# Point mutations in a minibinder against LolB

The target was the outer-membrane lipoprotein LolB from Comamonadaceae.

Target sequence: MSAPLHHARRAVLLAGVLALSACALPPRTVQDADQGMWSGRLALQVEGEQAQSFSASFELRGSPERGELSLFTPLGATAAQLRWEPGTAWLRADGRERRYASIEDLSADATGTPLPLAALFDWLAGRAADVPGWQADLSRVADGRISARRSMPLPTAELRIVFAP

Starting binder sequence: DEELERLKEEVKEYLRRSSRLDNYEFHDFNDIYFWYDEDGNSVFILIHEGKLIAAFFIGNEVFEIAEIKNLDDLKYYLDKFLEAL

A model of the two together, with the target as the first chain:
Amino acid sequence: MSAPLHHARRAVLLAGVLALSACALPPRTVQDADQGMWSGRLALQVEGEQAQSFSASFELRGSPERGELSLFTPLGATAAQLRWEPGTAWLRADGRERRYASIEDLSADATGTPLPLAALFDWLAGRAADVPGWQADLSRVADGRISARRSMPLPTAELRIVFAP
Amino acid sequence: DEELERLKEEVKEYLRRSSRLDNYEFHDFNDIYFWYDEDGNSVFILIHEGKLIAAFFIGNEVFEIAEIKNLDDLKYYLDKFLEAL
Repeated sequence: MSAPLHHARRAVLLAGVLALSACALPPRTVQDADQGMWSGRLALQVEGEQAQSFSASFELRGSPERGELSLFTPLGATAAQLRWEPGTAWLRADGRERRYASIEDLSADATGTPLPLAALFDWLAGRAADVPGWQADLSRVADGRISARRSMPLPTAELRIVFAP
Repeated sequence: DEELERLKEEVKEYLRRSSRLDNYEFHDFNDIYFWYDEDGNSVFILIHEGKLIAAFFIGNEVFEIAEIKNLDDLKYYLDKFLEAL
């Protein structure tokens, strides 16, 4: 059974679905990377001696090069704002603002290791990303669900995201 | 206040012992108690402006935010939440 028509029919059906106007959602274009907006909720669990976890609603805007991540309490108040652009990043939380050379430096200070915020844009768009030490499950991204686990470096972390695809 | 904190702890104990949330993971962070399942449905318990608040999310959407004045309030809103799932 090596009929290319059978495989081509399945590929055509998938391509046909992607060609419909609804396929503008995932993945978004380069314009969406510059003006991308996602909202949802996330839960982060960091294991280890001083294990911690939190959950927040989020709004993510922009691109890996220039963007903003806002985190909100369960009641909708701003808990933290992260902003970045070439050469600088800011964290605003608890009425204080800290400046960093990059979003990678910011995330390392906040969590003890760089979080893969650039990869988050890929994952939300339904694209795999090669992020050392992280493994993402994108099998449910069409349902607005992402699970990612960091096994290296320690401490281990798990990130769960629920969003509007 | 002390009575409000006692209620918050009573609510936590009830939810942690409840079989109704067996598929939820419990977490405690920064004076907020929260439970979430693998689908992202969640319940938060926190004190805000002198009131004990329960916030319920179905996926990424707010289902309900309510003041909890006693355990019966919690049970009422929890029933509504679980019925909507």

All structures and mutational effects were predicted by computation, and none was measured experimentally.

## 1. Tyr36→Lys

Tyr36→Lys, in the binder's second strand, was predicted to be strongly deleterious relative to the starting design. The tyrosine had rested against target Ala43 and Arg160, whereas the variant could not be placed reliably on the target. Replacing an aromatic ring with a positive charge beside an arginine may have both removed packing and introduced repulsion. Tyr36 was retained.

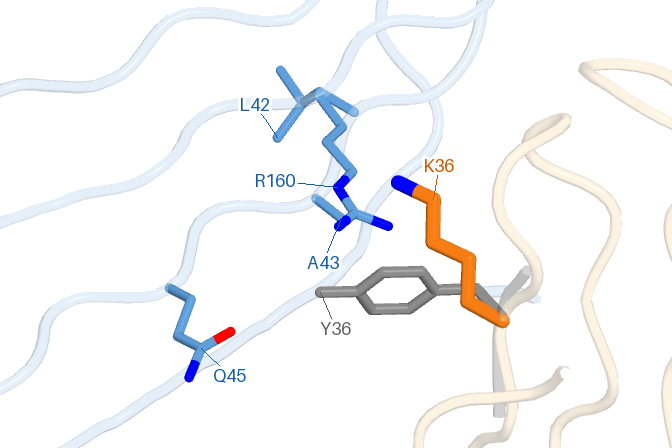
Tyr36→Lys near target Leu42, Ala43, Gln45 and Arg160, with the variant overlaid on the earlier pose, the old side chain in gray, the new one in orange and target residues in blue. Here and below, any dashes link polar atoms that lie close in one sampled model; only those that persist from model to model count as bonds in the text.

## 2. His27→Tyr

Predicted binding was much weaker with His27→Tyr in the first strand. Histidine had both packed against and hydrogen-bonded to target Ser53. Tyrosine kept the packing and reached target Gln45, but the hydrogen bond disappeared, as did the contact of binder Phe34 with Ser53. The longer side chain probably could not position its polar group as the imidazole had. The mutation was discarded.

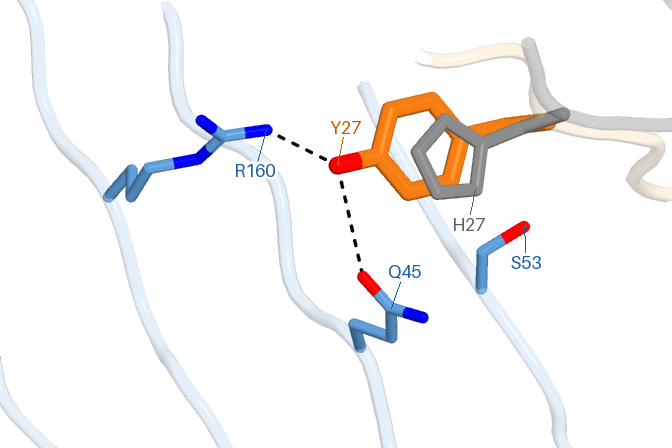
His27→Tyr beside target Gln45, Ser53 and Arg160.

## 3. Asn60→Ala

The loop mutation Asn60→Ala gave a predicted gain and entered the working design. Asparagine had lain against target Gly40, Val162 and Phe163, and alanine stayed in contact with Gly40 and Val162. Binder Ser42 lost its hydrogen bond to target Arg41. The contacts alone did not explain the gain, although a methyl group may suit this largely nonpolar patch better than an amide, which is costly to withdraw from water.

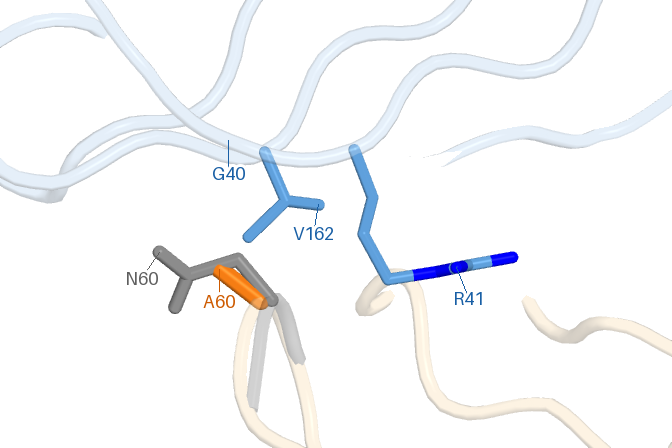
Asn60→Ala near target Gly40, Arg41 and Val162, with the previous binder overlaid on the new pose.

## 4. Phe29→Tyr

In the first strand, Phe29→Tyr was predicted to be neutral. Both rings lay against target Gln52 and Ser53, and the added hydroxyl made no new interaction with the target. The shared aromatic ring appeared to be the relevant feature, and the working design kept phenylalanine.

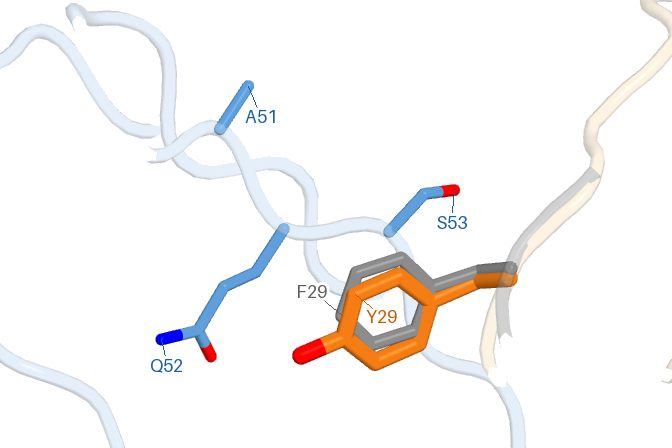
Phe29→Tyr near target Ala51, Gln52 and Ser53, with the previous binder superimposed on the new pose.

## 5. Glu25→Ala

The first-strand variant Glu25→Ala was less likely to bind, by the model, and was set aside. Glutamate had formed a salt bridge with target Arg160, while alanine made no persistent contact. Binder Asp39 also lost its salt bridge to target Arg145, and binder Phe29 its contact with target Gln52. Removing a negative charge that faced an arginine was the most direct explanation.

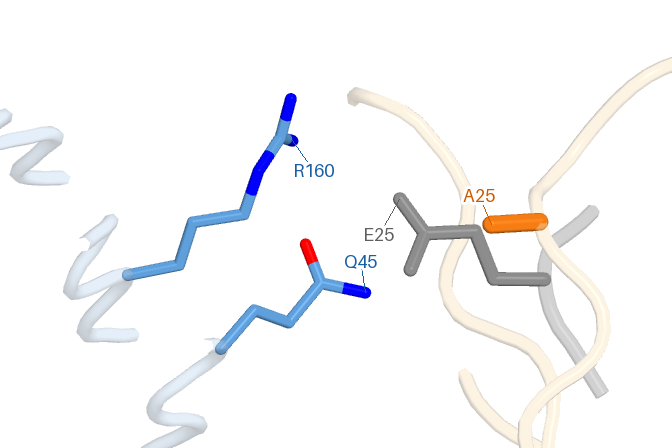
Glu25→Ala with target Gln45 and Arg160.

## 6. Ile32→Met

Ile32→Met, in the second strand, left predicted binding essentially unchanged. Isoleucine had not engaged the target consistently. The longer methionine reached target Pro74, while binder Phe29 lost contact with target Gln52. These changes may have offset each other, or each may have mattered little. The mutation was not carried forward.

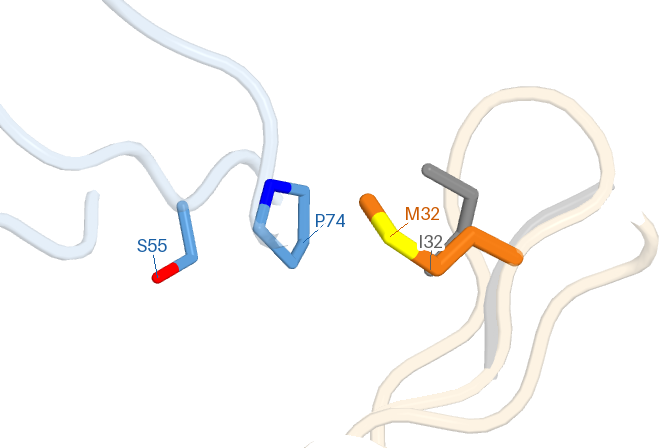
Ile32→Met near target Ser55 and Pro74, with the previous binder overlaid on the new pose.

## 7. Phe34→Asn

Phe34→Asn in the second strand produced a predicted loss. The ring had covered target Ser53, Phe54 and Ser55, whereas asparagine offered only a hydrogen bond to Ser55. Binder Phe29, Tyr36 and Phe44 lost packing against target Ser53, Arg160 and Ser55, respectively. New contacts from binder Ile32 to target Pro74 and from binder Ser42 to target Arg41 apparently did not compensate. Phe34, which seemed to support its neighbors' packing as well as its own, was kept.

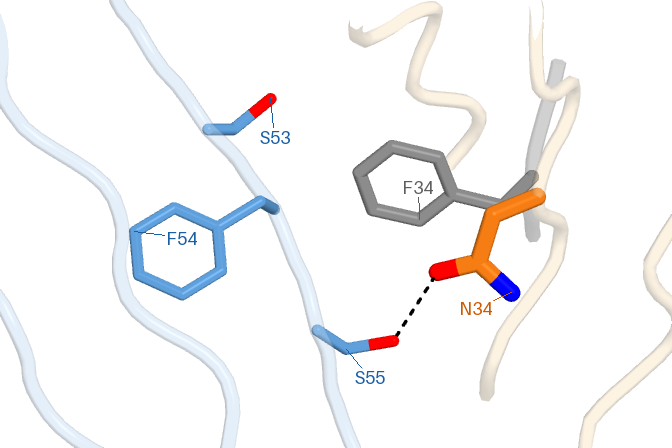
Phe34→Asn against target Ser53, Phe54 and Ser55.

## 8. Glu25→Met

Glu25→Met was predicted to be deleterious, and glutamate stayed in the working design. Methionine only grazed target Gln45 and could not replace the salt bridge to target Arg160; binder Phe29 again lost contact with target Gln52. Because both a short and a long uncharged side chain fell short, the value of this first-strand position probably lay in its charge.

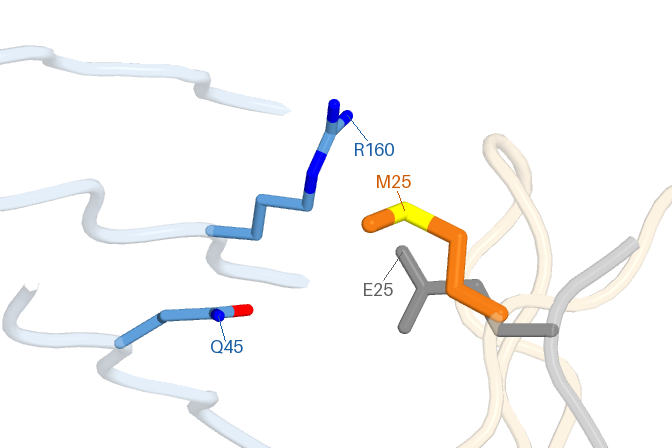
Glu25→Met with target Gln45 and Arg160.

## 9. Glu38→Asp

With the loop mutation Glu38→Asp, the binder was about as likely to bind as before, by the model. Aspartate preserved the salt bridge that glutamate had made with target Arg160 and added a backbone hydrogen bond to target Arg140. Either acid appeared adequate beside these arginines, and the extra bond brought no evident advantage. Glu38 remained.

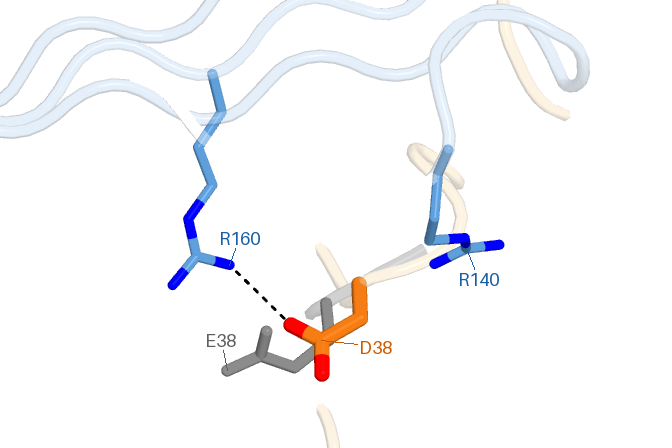
Glu38→Asp near target Arg140 and Arg160.

## 10. Phe44→Val

In the third strand, Phe44→Val caused a large predicted loss and was rejected. Phenylalanine had spanned target Arg41, Ser55 and Pro74, but valine reached only Pro74. Binder His27 lost its hydrogen bond to target Ser53, and binder Phe34 no longer touched target Ser53 or Phe54, although binder Tyr36 gained packing and a hydrogen bond at target Ser55. The smaller side chain probably left a gap around which the interface rearranged unfavorably.

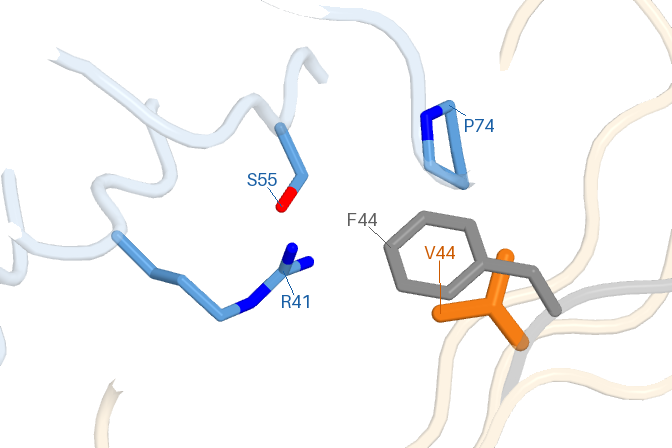
Phe44→Val among target Arg41, Ser55 and Pro74.

## 11. Asp28→Val

Asp28→Val, in the first strand, was predicted to be beneficial and joined Ala60 in the working design. Aspartate had made no lasting target contact, valine only brushed target Ser53, and binder Phe29 lost its contact with target Gln52. The contacts therefore did not account for the result. Valine favors β-strand structure much more than aspartate does, so it may have steadied the strand carrying binder His27 and Phe29.

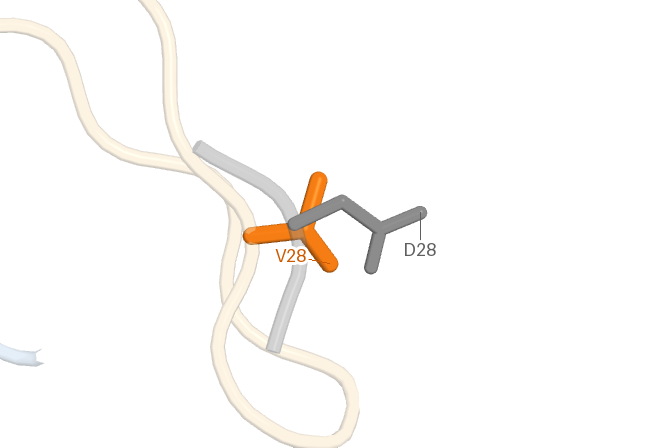
Asp28→Val, with no target residue near enough to be drawn.

## 12. Phe29→Ile

At the adjacent position, Phe29→Ile weakened predicted binding. In the working design, phenylalanine lay against target Ser53 and Phe54; isoleucine touched both and also Ser55, so the loss was not evident from the contacts. Taken with the neutral tyrosine variant, the result suggested that a flat ring fitted this target strand better than a branched aliphatic group. Phe29 was retained.

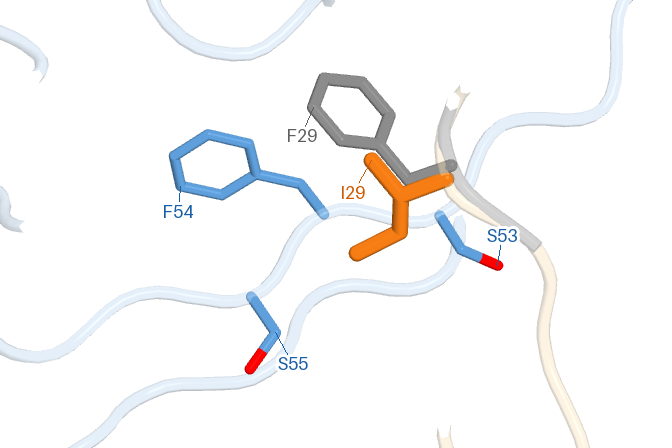
Phe29→Ile beside target Ser53, Phe54 and Ser55.

## 13. Phe34→Ile

The second-strand variant Phe34→Ile was far less likely to bind, by the model, and was dropped. Of target Ser53, Phe54 and Ser55, which the ring had covered, isoleucine met only Ser55. The binder shifted on the target, and its Phe29, Phe44 and Ala60 lost contact with target Ser53, Ser55 and Gly40, respectively. Since polar and aliphatic replacements were both unfavorable, the position seemed to require the breadth of the ring rather than hydrophobicity alone.

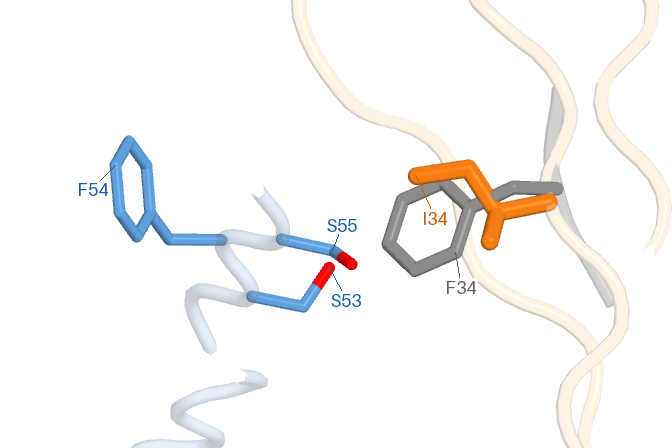
Phe34→Ile against target Ser53, Phe54 and Ser55.

## 14. Gly40→Leu

Gly40→Leu, in the binder's third strand, made predicted binding stronger and was adopted. Glycine had made only marginal contact with target Val162. Leucine nestled against target Leu42, Ala43, Arg160, Ile161 and Val162 and formed a backbone hydrogen bond to target Arg41. Binder Ser42 and the backbone of binder Gly59 also gained hydrogen bonds to Arg41.

Binder Phe29, Tyr36 and Phe44 gave up packing against target Ser53, Arg160 and Arg41, respectively. Covering a mostly nonpolar patch that glycine could not fill, together with the added hydrogen bonds, probably outweighed these losses.

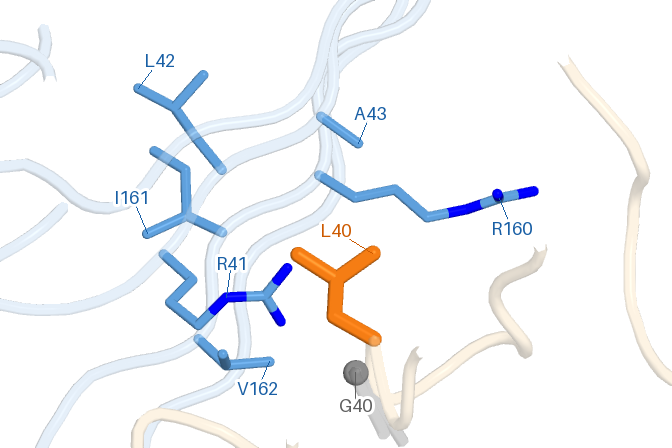
Binder Gly40→Leu among target Arg41, Leu42, Ala43, Arg160, Ile161 and Val162.

## 15. Leu40→Tyr

At the same position, Leu40→Tyr resulted in a predicted loss. Tyrosine kept the backbone hydrogen bond to target Arg41, packed against target Arg41, Leu42, Ala43 and Val162, and hydrogen-bonded to target Ser55 and the Leu42 backbone. Binder Ile32 also gained contact with target Pro74, and binder Tyr36 a hydrogen bond to target Gln45. However, leucine's packing against target Arg160 and Ile161 was gone. Its fit there may have been worth more than the new polar bonds, which must compete with water. Leu40 stayed.

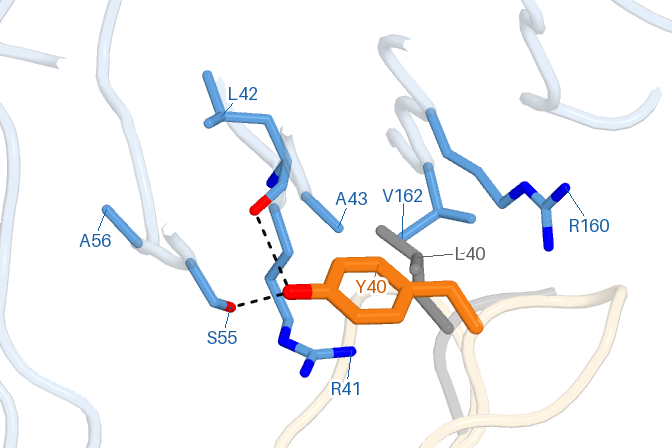
Leu40→Tyr with nearby target residues including Arg41, Leu42, Ala43, Ser55, Arg160 and Val162.

## 16. Ile32→Leu

Ile32→Leu in the second strand gave neither a predicted gain nor a loss, and was not adopted. Isoleucine had just reached target Pro74, and leucine packed against it more fully. As with methionine, firmer contact with this proline from position 32 appeared to add little.

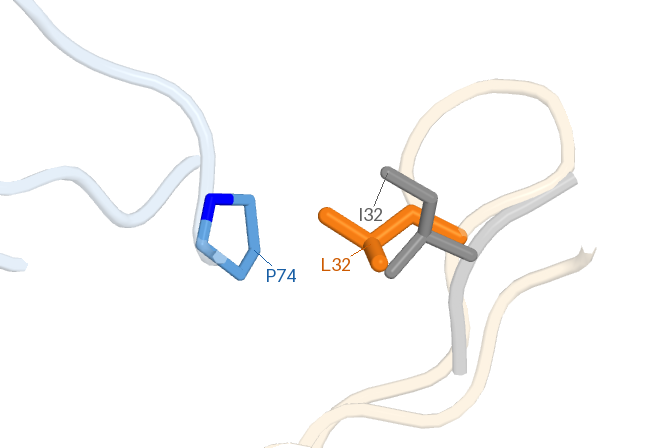
Ile32→Leu next to target Pro74.

## 17. Phe57→His

The fourth-strand mutation Phe57→His was predicted to be deleterious. Histidine preserved phenylalanine's packing against target Arg41 and Pro74 and added hydrogen bonds to Arg41 and the Pro74 backbone. Binder Ala55 gained contact with Pro74, while binder Ala60 exchanged target Val162 and Phe163 for target Gly40. The cost of burying a more polar ring, or the altered packing of the Ala60 loop, may have exceeded the value of the new bonds. Phe57 was kept.

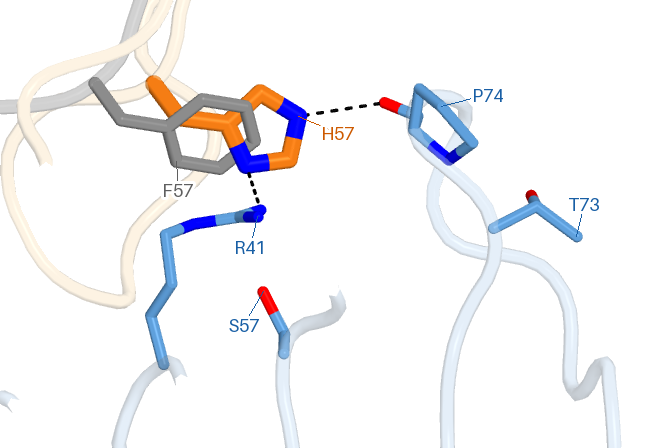
Phe57→His near target Arg41, Ser57, Thr73 and Pro74.

## Final design

The best design overall carried Asp28→Val, Gly40→Leu and Asn60→Ala. Its predicted binding was much stronger than that of the starting design, and its interface was modelled with confidence.

Final binder sequence: DEELERLKEEVKEYLRRSSRLDNYEFHVFNDIYFWYDEDLNSVFILIHEGKLIAAFFIGAEVFEIAEIKNLDDLKYYLDKFLEAL

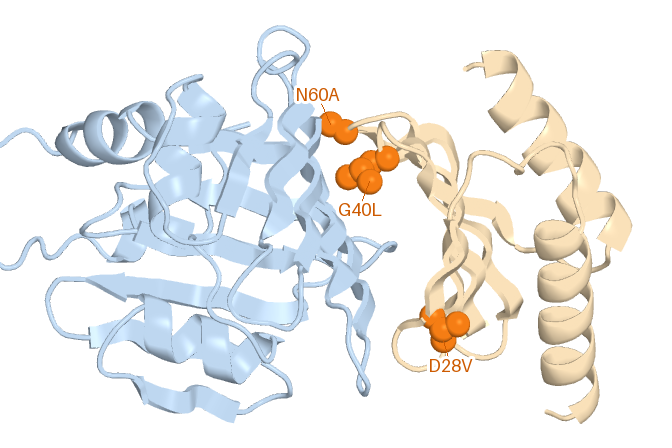
The final complex, with the target in pale blue, the binder in pale orange and the side chains that differ from the start as orange spheres.

## What the predictions favored against LolB

The predictions favored a binder sheet that laid aromatic rings across the target's strands. Binder Phe34 covered target Ser53 to Ser55, binder Phe44 bridged target Ser55 and Pro74, and binder Tyr36 met target Ala43; a replacement at each of these positions gave a large predicted loss. Binder position 29 accepted phenylalanine or tyrosine, and position 57 preferred phenylalanine to histidine. Nonpolar side chains of suitable size were favored around target Val162, with leucine at binder position 40 and alanine at 60. Valine was preferred to aspartate at 28, possibly for strand stability.

Among polar contacts, the model favored binder His27 hydrogen-bonded to target Ser53 and binder Glu25 paired with target Arg160. The final interface also included salt bridges from binder Asp39 to target Arg140 and Arg145, hydrogen bonds from binder Ser42 and Gly59 to target Arg41, and packing of binder Leu46, His48 and Ile65 around target Leu75, although none of these binder positions was varied. Positions 32 and 38 tolerated conservative changes.

The predictions argued against replacing the binder's interface rings with smaller or charged side chains, removing the acid at 25, or placing tyrosine at 27 or 40. They also disfavored trading nonpolar side chains for extra hydrogen bonds, an exchange that weakened predicted binding at positions 34, 40 and 57.